The target was the PTS EIIA type-1 domain of the PTS system glucose-specific EIICBA component from Geobacillus stearothermophilus.

Target sequence: DQVFSQKMMGDGFAVMPTDGTVVSPVDGKIINVFPTKHAIGIQSAGGHEILIHVGIDTVKLNGQGFEALVKEGDEVKKGQPILRVDLDYVKQNAPSIVTPVIFTN

Starting nanobody sequence: QWQLVESGGGLVQAGGSLRLSCTASGFTLIDSAVGWYRQTAGNEREWVAAINPLGRTKYADSVKGRFTISRDNAKNTVYLQMNSLKPEDTAVYYCAARSIFGPSTYTGDRYWGQGTPVTVSS

All structures and outcomes here were predicted by a model rather than measured, and real binding may differ.

## Variant 1

The binder's edits were T to V at position 28, L to A at 54, T to I at 57 and Y to T at 106. T28 had rested on target V59, and L54, in CDR2, on target N32, F34, L51 and T104. T57 had grazed target M8, while Y106 had no lasting contact.

Predicted affinity fell, so the starting nanobody remained the working design. The model could not place this variant reliably. Shrinking L54 may have uncovered a largely hydrophobic patch, but that edit was not tested alone.

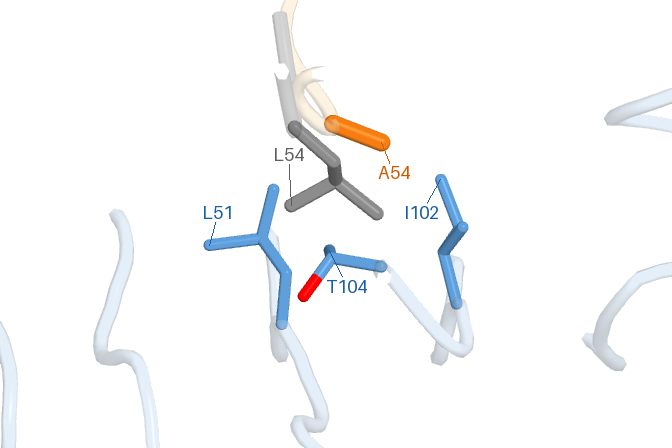
L to A at position 54, with the old binder overlaid on the new pose, the old side chain gray, the new orange, and target L51, I102 and T104 blue. Only one of the repeated predictions is pictured each time, with dashes for its possible hydrogen bonds; some don't hold up in repeat predictions, and the text doesn't count them.

## Variant 2

This variant combined A to I at position 33 and V to M at 34, in CDR1, with P to E at 103, in CDR3. A33 had just reached target M9, V34 had no steady partner, and P103 had leaned on target D57.

The set was predicted to be helpful and was carried forward. I33 nestled against target F4, S5, M8 and M9, while M34 stayed off the interface. E103 touched target P95 and made a backbone hydrogen bond to target D57, despite their like charges. Binder R56 gained a salt bridge to target E49. Isoleucine plausibly filled hydrophobic space, though its contribution was not isolated.

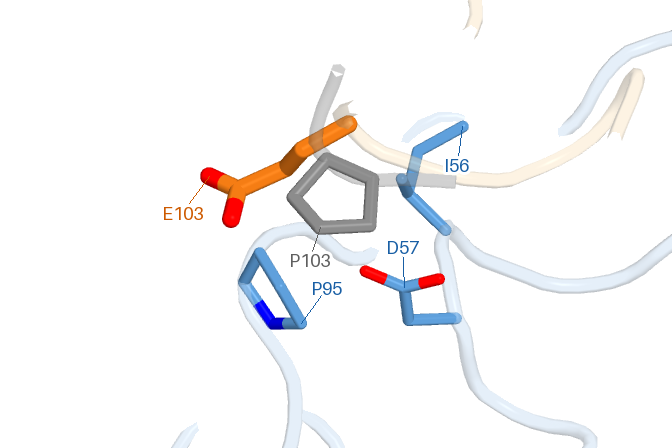
P to E at position 103, with target I56, D57 and P95.

## Variant 3

Next came I to L at position 30, D to N at 31, R to N at 56 and R to K at 98. I30 had contacted target F34, P35 and V59, and D31 had hydrogen-bonded to target H38 and H53. R56 had paired with target E49, and R98 had met target D1 and S5.

Predicted affinity held about level, and the edits were dropped. L30 added target T36, N31 kept the histidine bonds, N56 hydrogen-bonded to target E49, and K98 moved onto target F4. Similar interactions probably replaced the old ones.

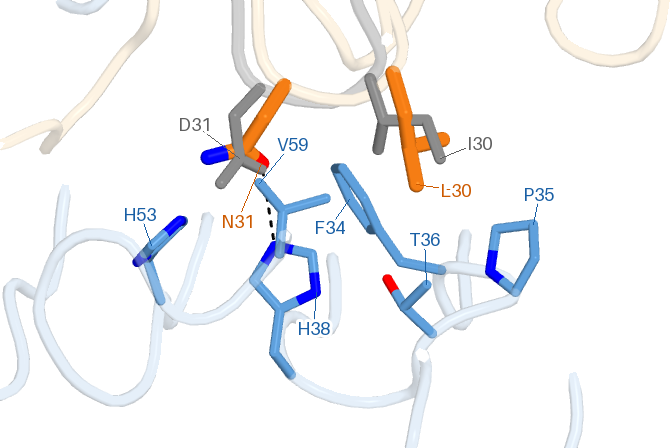
I to L at position 30 and D to N at 31, with target F34, P35, T36, H38, H53 and V59.

## Variant 4

The sole edit was R to L at position 110, a CDR3 residue with no consistent contact in the working design.

It was predicted to be harmless, without benefit, and was not kept. L110 lay against target D1 and F4, but binder R56 lost its salt bridge, so gains and losses may have cancelled.

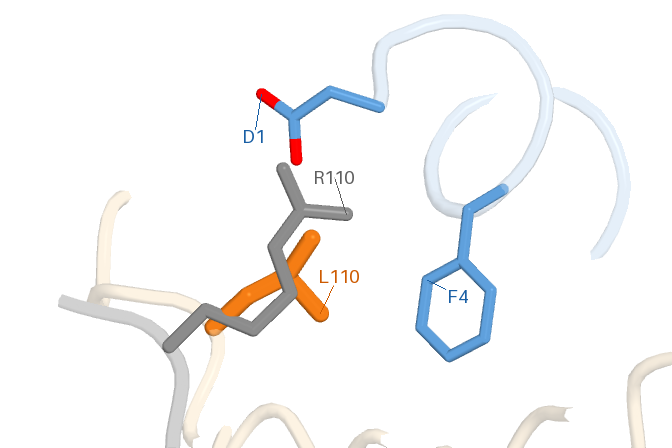
R to L at position 110, with target D1 and F4.

## Variant 5

G to S at position 102 changed a CDR3 residue that had brushed target I56 and D57.

Predicted affinity rose slightly, and S102 joined the working design. It brushed the same residues, so contacts did not explain the gain. Serine is less flexible than glycine and may have steadied the loop.

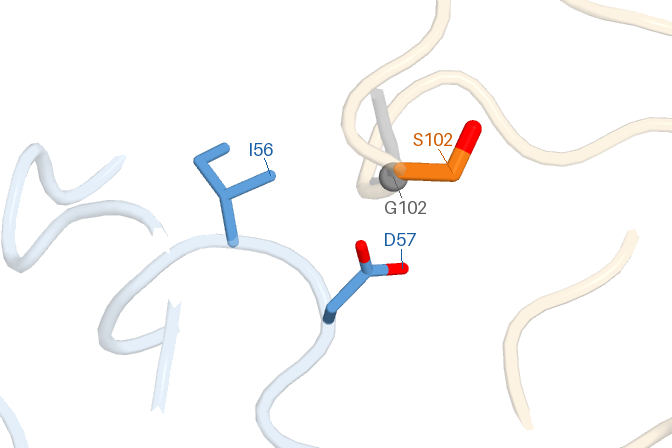
G to S at position 102, with target I56 and D57.

## Variant 6

P to Y at position 53 was paired with R to K at 110. P53, in CDR2, had sat against target M9 and F34, and R110 had by now formed a salt bridge with target D1.

With predicted affinity essentially unchanged, the working design stood. Y53 touched target L51 and K110 touched target F4. New framework contacts with target D1 perhaps offset the lost hydrogen bond between binder N52 and target M8.

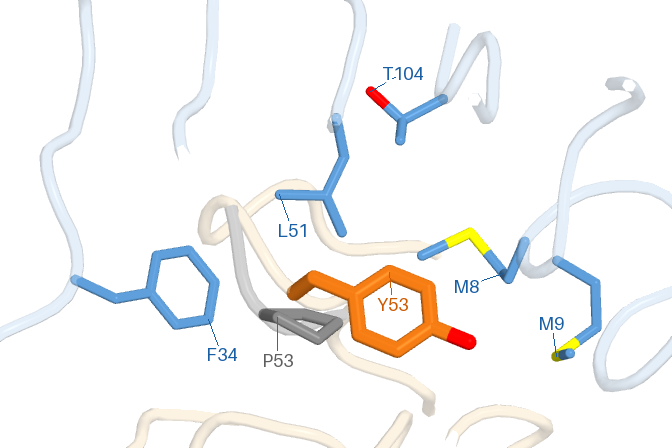
P to Y at position 53, with target M8, M9, F34, L51 and T104.

## Variant 7

CDR3 received R to E at position 98, S to T at 102 and E to P at 103. R98 had engaged target D1, F4 and S5, S102 had skimmed target I56 and D57, and E103 had met target D57 and P95.

The combination was predicted to be neutral and was set aside. E98 retained target F4 and S5, T102 stayed peripheral, and P103 lay against target I56, D57 and P95 without the backbone bond. This suggested that glutamate at 103 was dispensable.

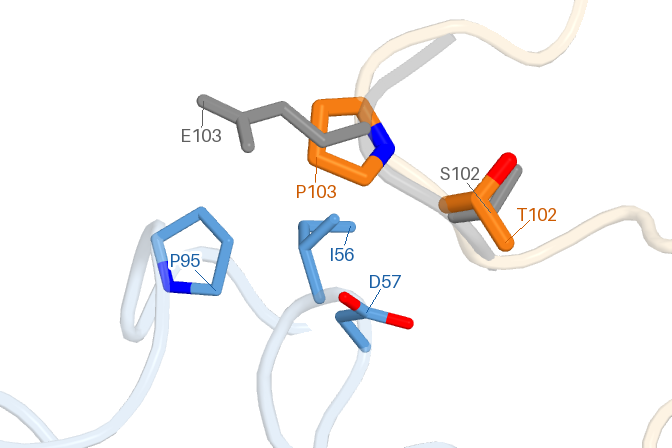
E to P at position 103 and S to T at 102, with target I56, D57 and P95.

## Variant 8

Here the edits were R to E at position 98, T to A at 105 and R to L at 110. R98 had contacted target D1, F4 and S5, T105 had no regular partner, and R110 had paired with target D1.

Together they were predicted to be slightly helpful and were adopted. E98 hydrogen-bonded to the backbone of target F4 and S5, L110 rested on target Q2 and F4, and A105 remained uninvolved. A carboxylate suits the exposed backbone amides at the start of a helix. Neither E98 nor L110 had brought a gain in earlier variants, so the benefit may have depended on the combination.

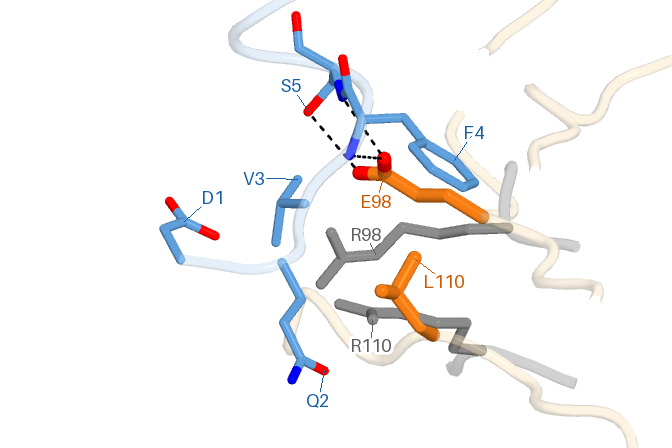
R to E at position 98 and R to L at 110, with target D1, Q2, V3, F4 and S5.

## Variant 9

T to A at position 28 accompanied Y to R at 106. T28 had touched target V59, whereas Y106 had no stable contact.

Predicted affinity hardly moved, and neither edit was retained. A28 still reached target V59 and R106 found no partner, so the interface apparently asked little of either side chain.

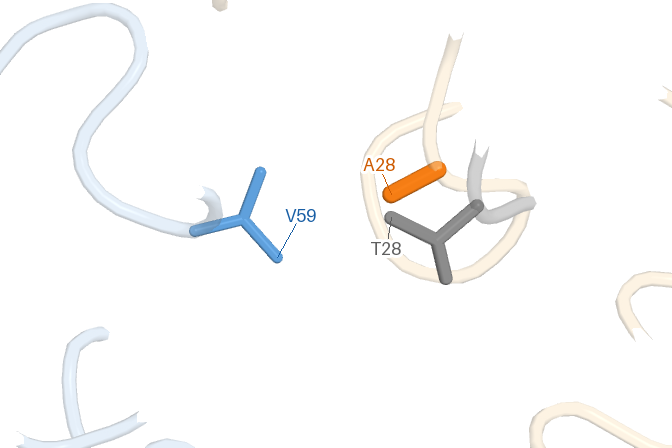
T to A at position 28, with target V59.

## Variant 10

This variant carried G to S at position 55 and I to L at 100. G55 had been off the interface, and I100 had leaned on target M9.

The pair was predicted to be harmless but no improvement, leaving the working design unchanged. S55 made no steady contact, and L100 kept target M9, as might be expected from exchanging similar hydrophobic residues.

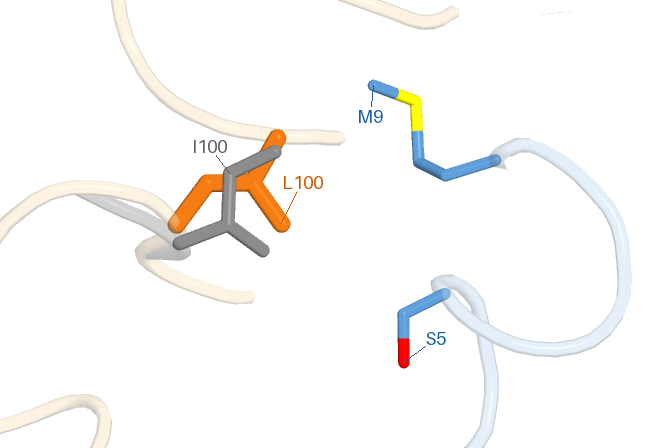
I to L at position 100, with target S5 and M9.

## Variant 11

The edits were D to L at position 31 and A to Y at 50. D31 had hydrogen-bonded to target H38 and H53 and touched target V59. A50, in CDR2, had fitted against target F4 and M8.

Predicted affinity fell sharply, and the variant was discarded. No dependable binding arrangement emerged. Leucine's side chain cannot hydrogen-bond to histidines, and tyrosine may have been too large for alanine's space. Either or both could have been responsible.

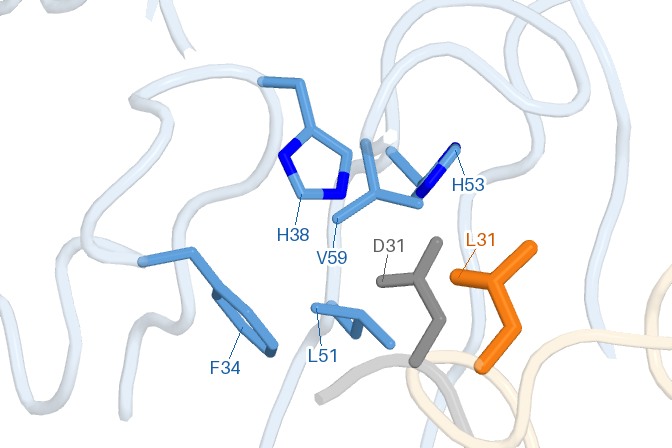
D to L at position 31, with target F34, H38, L51, H53 and V59.

## Variant 12

T to A at position 28 returned, now with S to L at 99. T28 had rested on target V59, and S99 had lacked a steady contact.

A slight rise in predicted affinity made this the working design. A28 kept target V59 and L99 gained no partner, leaving the improvement unexplained by contacts.

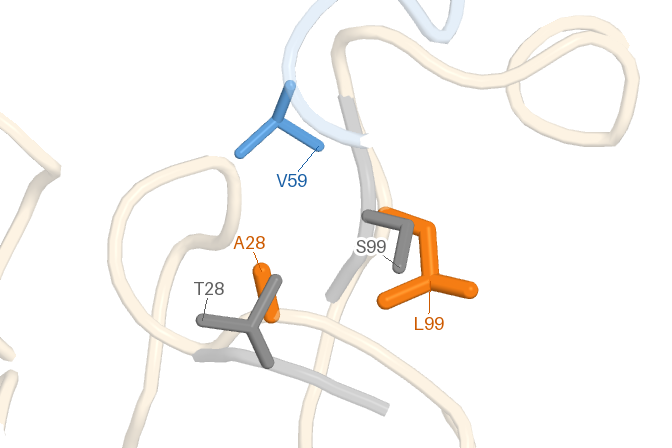
T to A at position 28 and S to L at 99, with target V59.

## Variant 13

CDR3 took A to T at position 96, F to Q at 101 and L to T at 110. A96 had touched target F4, and L110 target Q2 and F4. F101 had lain against target L51, H53, P100 and I102, its backbone hydrogen-bonded to that of target D57.

These edits were predicted to be harmful and were rejected. The binder shifted: T96 only grazed target M8, Q101 only grazed target I56, and T110 lost contact. Removing hydrophobic side chains from separate patches probably loosened the fit, though no single edit could be blamed.

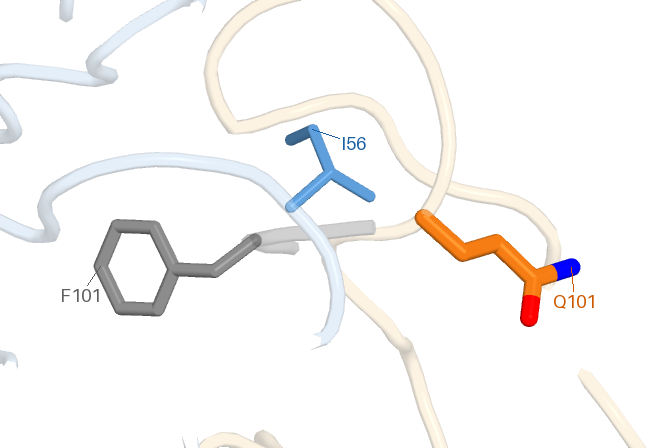
F to Q at position 101, with target I56 and the old binder overlaid on the new pose.

## Variant 14

This variant brought L to I at position 29, I to L at 100, Y to R at 106 and T to P at 107. Only I100 had reached the target, lightly, at S5 and M9.

Predicted affinity rose, and all the edits were kept. L100 skimmed target M9 and the others stayed off the interface, so contacts offered no explanation. Proline might have stiffened CDR3, but it was not tested separately.

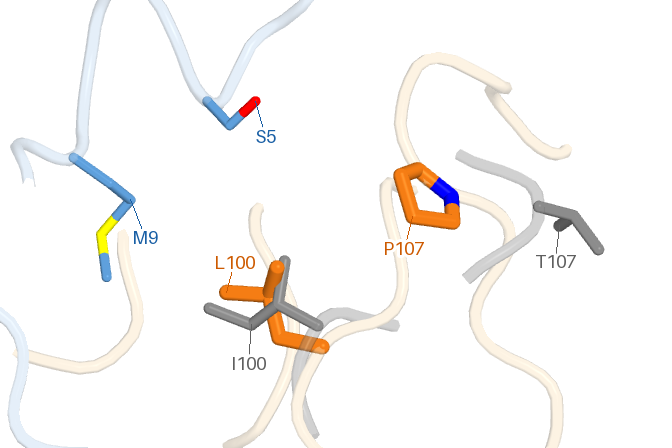
I to L at position 100 and T to P at 107, with target S5 and M9.

## The resulting design

Variant 14 was the best overall, with predicted affinity far above the start, although confidence in its modelled interface was only moderate.

Final sequence: QWQLVESGGGLVQAGGSLRLSCTASGFAIIDSIMGWYRQTAGNEREWVAAINPLGRTKYADSVKGRFTISRDNAKNTVYLQMNSLKPEDTAVYYCAAELLFSESARPGDLYWGQGTPVTVSS

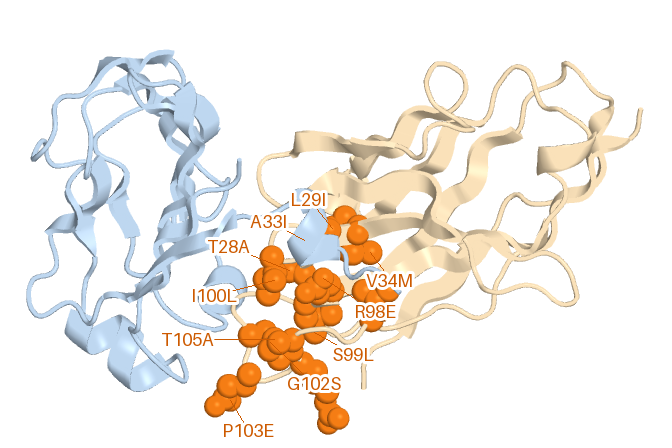
The whole final complex, with the target pale blue, the binder pale orange and side chains that differ from the start as orange spheres.

The predictions favored hydrophobic cover over two target regions. Around target F4, M8 and M9, that meant sizeable aliphatic residues at binder positions 33 and 110, with small ones at 50 and 96. Around target L51, it meant an aromatic ring at binder position 101 and leucine at 54. Polar anchors completed the fit: a hydrogen-bonding aspartate or asparagine at 31 for target H38 and H53, and glutamate at 98 for the backbone of target F4 and S5. Serine was slightly preferred to glycine at binder position 102.

The changes to avoid, each inferred from variants with several edits, were shrinking binder position 54, making 31 hydrophobic, enlarging 50, and making 101 polar along with 96 and 110.